The target is the tail assembly chaperone of Kitasatospora cheerisanensis KCTC 2395, or possibly one domain of it: MTNTPVSLAGLMQEAEQTYTGLPIELRAGGTATLLNPVMLDDETREHAVELMAALDAADGTSIGDQVDAVRTALVSVADDQDAVHEEIRDWPVPALLLVLQHYMKAVQLGEASSSSS

Our starting binder is a nanobody, numbered sequentially along its chain: EVQLVESGGGLVQTGDSLRLSCAASGSDISDYSMAWFRQAPGKQRELVARVNPDGSTRYADFAKVRFTISRDTAKQTVYLQMSSLRPEDTAVYYCAVLELFSAYWGQGTQVTVSS

A model of the two together, with the target as the first chain:
């Protein structure tokens, strides 16, 4: 039995499977992924965190402003921001709210699995 | 547990300056990204400015010229200096600690700018 040293490449392969995102199907073909914030570069992650924090505090916000904020936040976490922007810019309100709900659930799975009270 | 208390809001006139303060307790704010957000009635709460642990800052486009965020770690206080205020700056201003999946908010301080 040998102790195999850890490598950056091996850890990043493991990270892709650990910090999952939400894949979405593109009408133009193929898929894009709304990434787990951990997988974003530092500047992009900080911007996404700001946008998501604002969504969480949406009490009193008009539906039109909420929808615009949701689109902006979803694009901010996309692996292909142009493709996601083009895909969701005309999505109806229920689809945007549901995909946000699915995204939040997908990125929190690893955090909640063992922390039941 | 961090607690945030905003102060310094009030009624001012177009063109005035105002400094908001956010006193923090319970944790050392130098370890966190701290931010000011604002929310007008019916509008989405939006970033105004952020200061990071390394001292770097980020501003919303509307704030870049007129507002300055700063931090005094000895006093555990974050400031927002606002100048050249306009009626569209009327909002409740919130101090926040930003974390990866959550934010902690203060109670907010009302800023009202009359024409």
């Amino acid at each position: 039995m040998t102790n195999t040293p850890v490598s950056l490449a091996g850890l990043m392969q493991e990270a892709e499977q650990t910090y999952t995102g939400l894949p979405i199907e593109l009408r133009a073909g193929g898929t894009a992924t709304l990434l787990n914030p951990v997988m974003l570069d530092d500047e992009t992650r900080e911007h996404a965190v700001e946008l998501m924090a604002a969504l969480d505090a949406a009490d009193g916000t008009s539906i039109g402003d909420q929808v615009d904020a949701v689109r902006t936040a979803l694009v901010s976490v996309a692996d292909d921001q142009d493709a996601v922007h083009e895909e969701i810019r005309d999505w109806p309100v229920p689809a945007l709210l549901l995909v946000l709900q699915h995204y939040m659930k997908a990125v929190q799975l690893g955090e909640a699995s063992s922390s039941s009270s | 547990e961090v607690q945030l208390v905003e102060s310094g809001g009030g009624l001012v006139q177009t063109g005035d300056s105002l400094r908001l303060s956010c006193a923090a307790s319970g944790s050392d704010i130098s370890d966190y990204s701290m931010a000011w957000f604002r929310q007008a009635p019916g509008k989405q709460r939006e970033l105004v400015a952020r200061v990071n642990p390394d001292g770097s800052t980020r501003y919303a486009d509307f704030a870049k010229v007129r507002f300055t965020i700063s931090r005094d770690t000895a006093k555990q206080t974050v400031y927002l200096q606002m100048s050249s205020l306009r009626p569209e700056d009327t909002a409740v201003y919130y101090c926040a600690v930003l974390e990866l999946f959550s934010a902690y908010w203060g109670q907010g301080t009302q800023v009202t700018v009359s024409s």

Every structure and every effect on binding we discuss is a computed prediction, not a laboratory measurement.

We begin with L100M, in the binder's CDR3 loop, where Leu100 rests against the target's Pro37 and Arg45. For this variant, we'd expect stronger binding than for the starting design. Methionine keeps Pro37 and trades Arg45 for Val38, so its flexible, nonpolar chain may suit this greasy spot better than branched leucine. The variant becomes the reference, the best design so far, on which we make further edits.

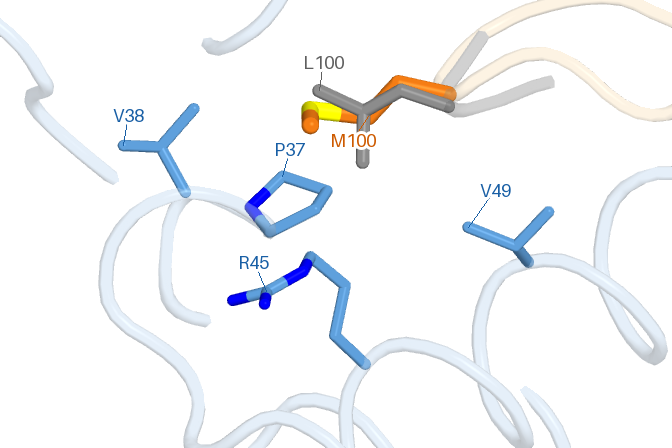
L100M beside the target's Pro37, Val38, Arg45 and Val49, with the old side chain gray, the new one orange and the target's residues blue. Each close-up shows one of several predicted models, with close polar atoms joined by dashes; the text goes by what most predictions agree on, which may be fewer bonds.

Now consider L98I with F101Y, both in CDR3. Leu98 only grazes the target's Val49, Glu50 and Ala53, while Phe101 lies against Pro37, Val107 and Glu111. Relative to the reference, predicted affinity rises. Ile98 remains peripheral, but Tyr101 settles among the target's Pro37, Val49, Met52, Tyr103 and Met104, and hydrogen bonds to Tyr103. Elsewhere, the binder's Arg58 gains contact with Glu46, while its Met100 leaves Val38 and its Trp105 leaves Ala53. A ring with a polar tip plausibly suits this largely hydrophobic pocket, though this variant alone cannot divide the credit. Both edits enter the reference.

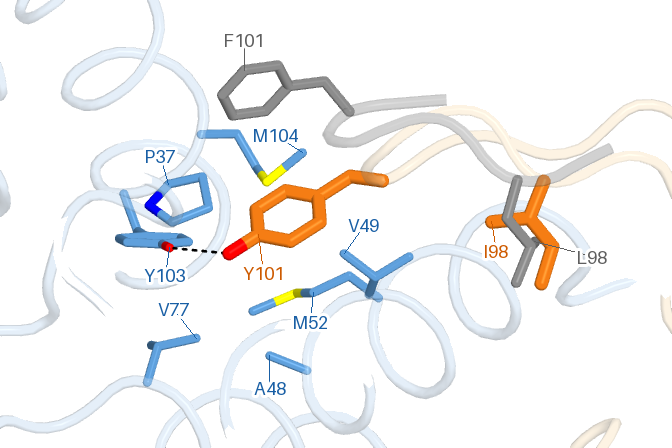
F101Y and L98I, with the target's Pro37, Val49, Met52, Tyr103 and Met104 among the residues drawn.

Next door is S102G, at a binder serine that just brushes the target's Ala53. One would expect this variant to bind more weakly than the reference. Glycine makes no lasting contact, and although the binder's Ile98 and Met100 gain some packing, Tyr101 slips away from the target's Val49 and Met52. Perhaps glycine loosens the loop that positions the ring. We keep the serine.

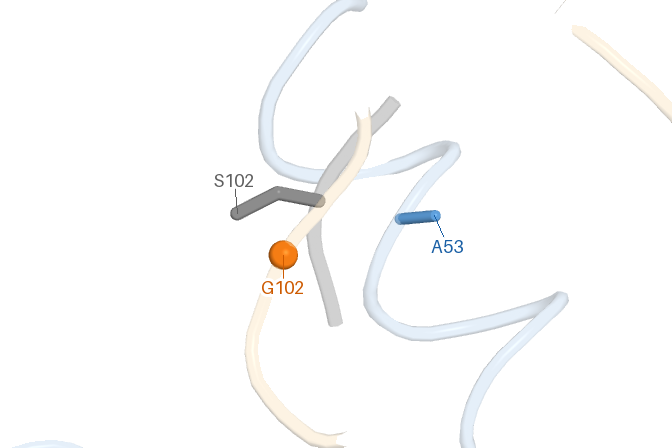
S102G beside the target's Ala53.

Y101R replaces the tyrosine that sits in the pocket and hydrogen bonds to the target's Tyr103. Our calculations indicate that this edit strongly disfavors complex formation. No reliable binding arrangement emerges, so we have no new contacts to read. Arginine can donate hydrogen bonds, but its charge is probably unwelcome among proline, valine and methionine side chains.

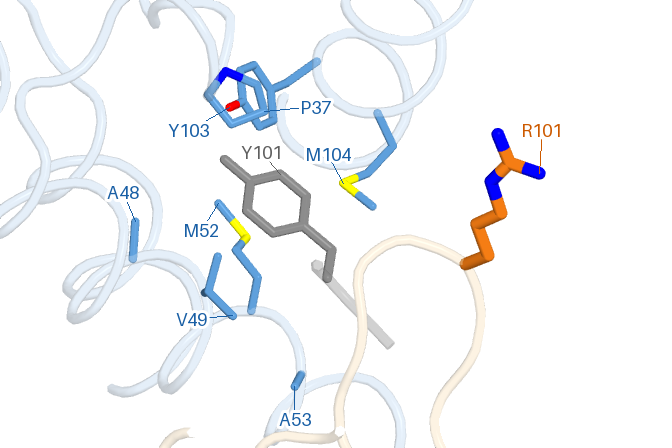
Y101R, laid onto the earlier design's pose, near the target's Pro37, Val49, Met52, Tyr103 and Met104.

Y101F removes only the hydroxyl from that ring, the group that bonds to the target's Tyr103. In predicted binding, this variant underperforms the reference. Phenylalanine touches all the same pocket residues but cannot make the hydrogen bond. We can infer that the hydroxyl matters, and that F101Y contributed to the earlier paired gain. Tyr101 stays.

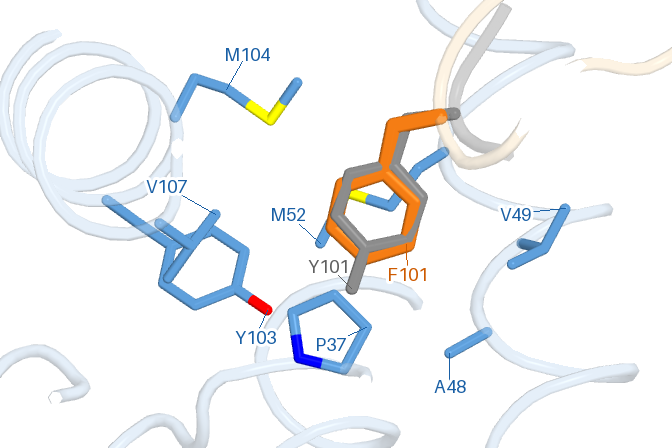
Y101F among the target's Pro37, Val49, Met52, Tyr103 and Met104.

Let's move to CDR2 and R58S. The binder's Arg58 lies along the target's Glu46 and Glu50, forming a salt bridge with Glu50. Here we'd expect much weaker binding than the reference's. The binder finds no dependable position on the target. Serine is short and neutral, so it presumably offers this acidic helix neither the reach nor the charge of arginine.

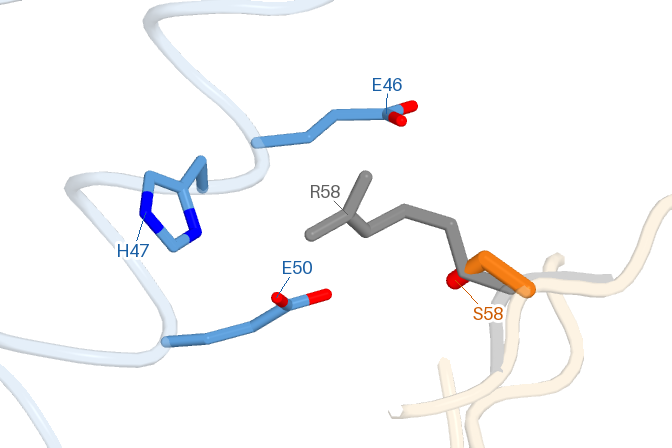
R58S, placed on the earlier design's pose, beside the target's Glu46, His47 and Glu50.

Take M100Q together with Y101L. In the reference, Met100 touches the target's Pro37, and Tyr101 occupies its pocket. Modelled affinity drops sharply. Gln100 contacts the target's Leu109 instead of Pro37, while Leu101 keeps Pro37, Val49, Met52 and Met104 but loses Tyr103 altogether. Either the polar glutamine or the missing ring and hydroxyl could be responsible, and we carry neither edit forward.

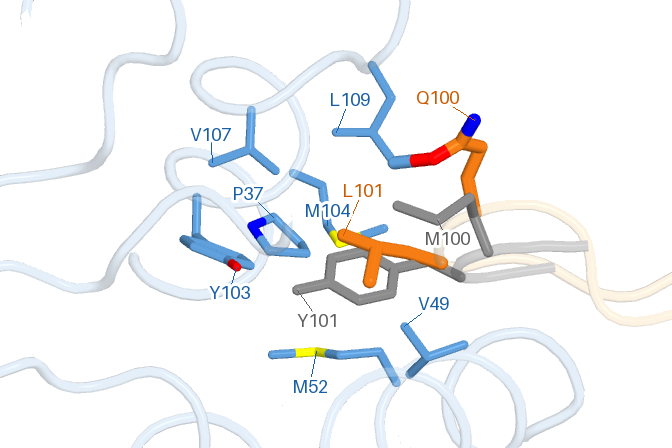
M100Q and Y101L, with the target's Pro37, Val49, Met52, Tyr103, Met104 and Leu109.

A103I enlarges a CDR3 alanine that makes only glancing contact with the target's Ala53. One would expect this variant to bind far less tightly than the reference. The model cannot place it with confidence. So faint an original contact doesn't explain the change, though a bulky, branched side chain might crowd the target's helix or distort the loop.

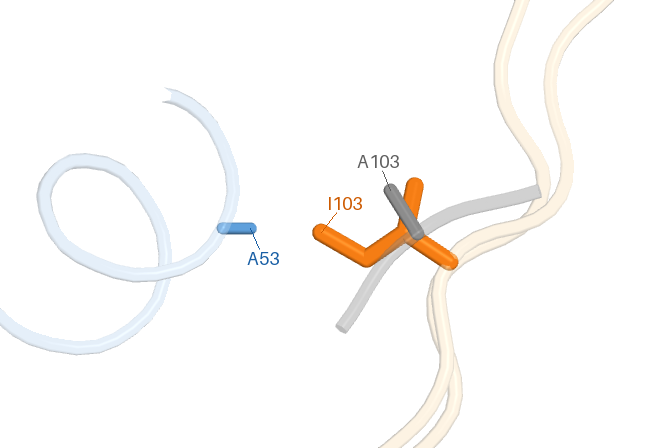
A103I, overlaid on the earlier design's pose, next to the target's Ala53.

Back in CDR2 we have R50Y, at an arginine that lies against the target's Glu50 and pairs with its charge. By our calculations, the edit weighs heavily against complex formation. No trustworthy complex comes out. Tyrosine is large and can hydrogen bond, but it cannot form a salt bridge, which suggests that this site needs positive charge more than bulk.

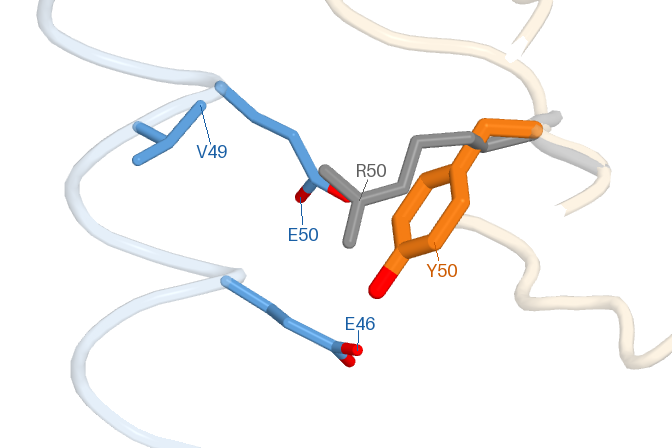
R50Y, laid onto the earlier design's pose, facing the target's Glu46, Val49 and Glu50.

The next variant combines R50Y and S102G, replacing both the arginine paired with the target's Glu50 and the serine near its Ala53. Its predicted binding falls far short of the reference's. Again the placement is uncertain. Each edit was unfavorable alone, and R50Y could account for a loss this large without the glycine.

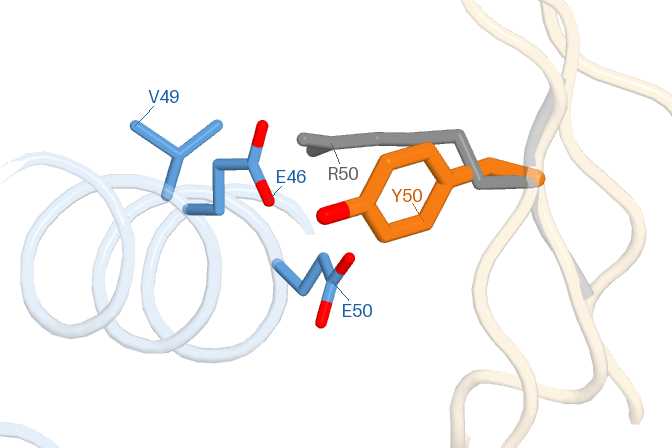
The R50Y edit of this pair, set on the earlier design's pose, with the target's Glu46, Val49 and Glu50.

Now we pair N52R with Y101L. Asn52, in CDR2, scarcely reaches the target's Glu46, while Tyr101 holds the pocket and the bond to Tyr103. We'd expect much weaker binding than with the reference. Arg52 does form a salt bridge with Glu46, but Leu101 touches only Pro37 and Leu109. The binder's Arg58 also loses Glu46, and its Phe37 loses Ala54. The vacated pocket may outweigh the new charge pair, though we cannot judge N52R by itself.

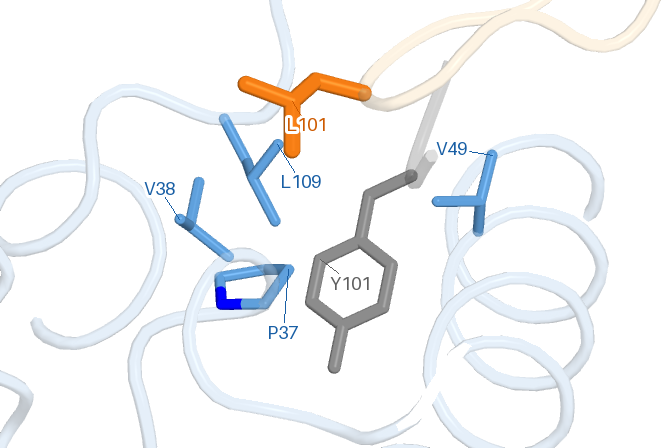
The Y101L edit of this pair, with the old binder laid onto the new pose, near the target's Pro37, Val38, Val49 and Leu109.

Consider R58F with Y101K, which replace an arginine bridged to the target's Glu50 and the tyrosine in the pocket. Computed affinity is greatly lowered relative to the reference. There is no convincing pose to inspect. We take a charge away from an acidic surface and offer one to a hydrophobic pocket, and either mismatch might suffice.

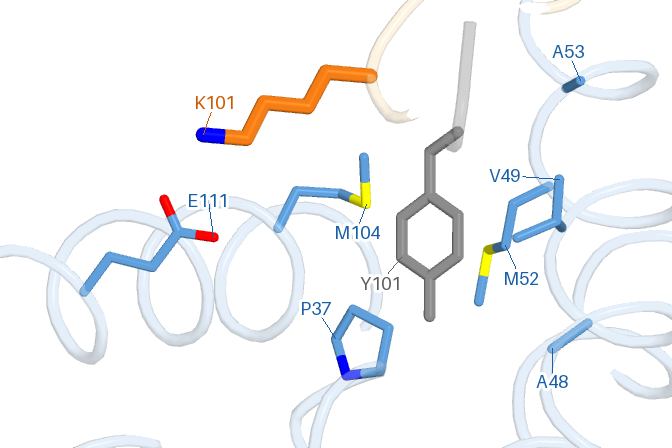
The Y101K edit of this pair, on the earlier design's pose, near the target's Pro37, Val49, Met52 and Met104.

Here is Y101L alone, again replacing the ring that reaches the target's Tyr103. One would expect a far looser hold on the target than the reference has. This time the binder's position is unresolved. Hydrophobicity alone seems insufficient, since leucine lacks both the flat ring and the hydroxyl. This edit could therefore explain the losses in both pairs that contained it, leaving M100Q and N52R undecided.

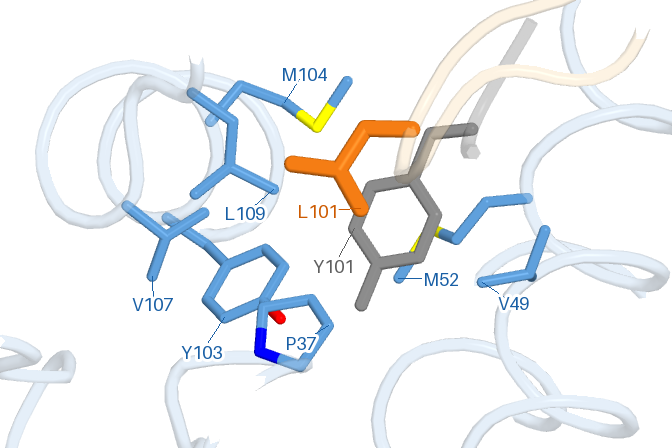
Y101L with the target's Pro37, Val49, Met52, Tyr103, Met104 and Leu109.

N52M changes the CDR2 asparagine that sits at the fringe of the target's Glu46. Our calculations indicate that it favors complex formation. The binder's new Met52 lies against Glu46, and its Arg58 gains a salt bridge with the target's Glu43. Methionine probably covers the nonpolar stem of the glutamate while leaving the charged end available, and it may help position the nearby arginines. This variant becomes the reference.

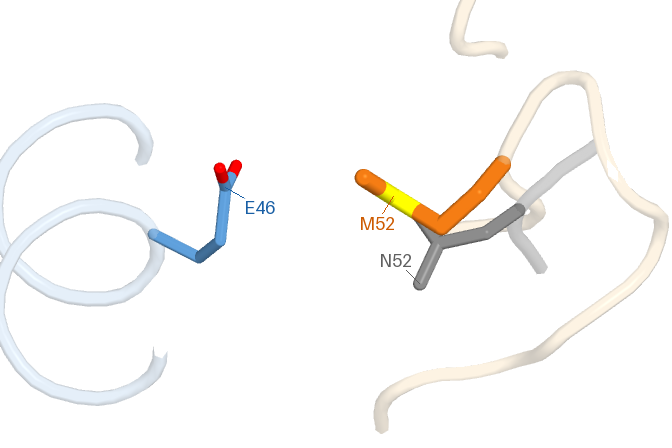
N52M beside the target's Glu46.

We turn to R50Y with Y101M. In the new reference, Arg50 forms salt bridges with the target's Glu46 and Glu50, and Tyr101 adds Leu109 to its pocket contacts. In the model, this variant's binding greatly underperforms the reference's. It has no well-defined pose. R50Y was already costly alone, so we cannot tell what methionine does at position 101, although it offers neither ring nor hydroxyl.

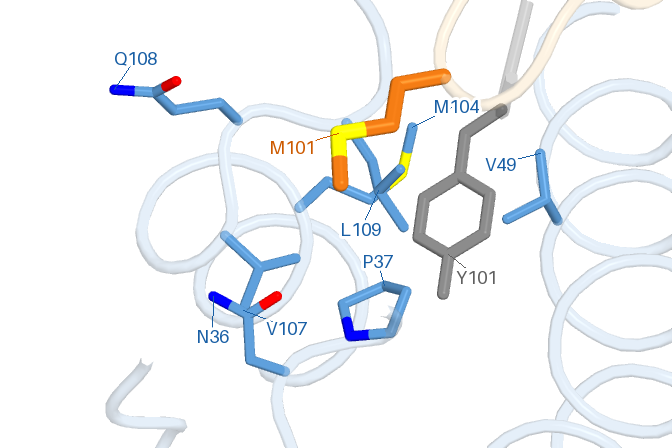
The Y101M edit of this pair, with the target's Pro37, Val49, Met104, Val107 and Leu109.

Y101D puts aspartate in place of the tyrosine that spans the pocket and bonds to the target's Tyr103. We'd expect binding far weaker than the reference's. The binder shifts, Asp101 makes no stable contact, and neighboring Met100 loses the target's Pro37. A short, negative side chain likely prefers water to this pocket, leaving the loop without its anchor.

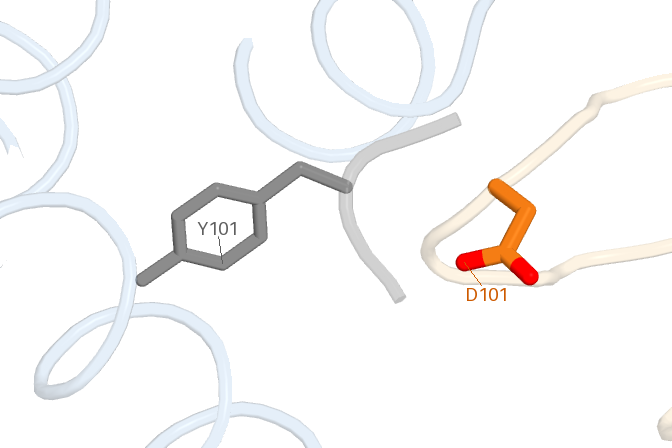
Y101D, with the old binder laid onto the new pose and no target residue close enough to draw.

The best design overall is therefore the N52M variant, which also carries L98I, L100M and F101Y. It has a confidently modelled interface and is predicted to bind far better than the starting design: EVQLVESGGGLVQTGDSLRLSCAASGSDISDYSMAWFRQAPGKQRELVARVMPDGSTRYADFAKVRFTISRDTAKQTVYLQMSSLRPEDTAVYYCAVIEMYSAYWGQGTQVTVSS

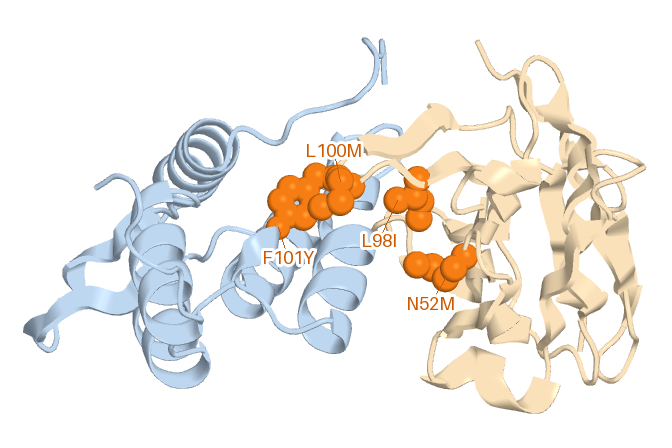
The final complex, with the target pale blue, the binder pale orange and the side chains that differ from the start as orange spheres.

So what does this target want? The predictions favor tyrosine at binder position 101, with its ring among the target's Pro37, Val49, Met52, Met104 and Leu109 and its hydroxyl bonded to Tyr103. Phenylalanine is second best, while leucine, arginine and aspartate cost much more. They also favor arginines at binder positions 50 and 58, facing the target's Glu43, Glu46 and Glu50. Around these anchors, methionine suits binder position 100, against Pro37 and Leu109, and position 52, against Glu46. Ile98 comes along without a separate test.

The framework contributes too, though we never edit it. The binder's Gln39, Gly42, Lys43 and Gln44 hydrogen bond to the target's Ala54 and its loop from Asp59 to Ser62, while the binder's Phe37, Arg45 and Trp105 cover the target's Ala54 and Ala57.

The predictions argue against putting charge in the pocket, giving up either CDR2 arginine, or using glycine at binder position 102 or a bulky isoleucine at 103. Even residues that hardly touch this target appear to matter for how the binder sits.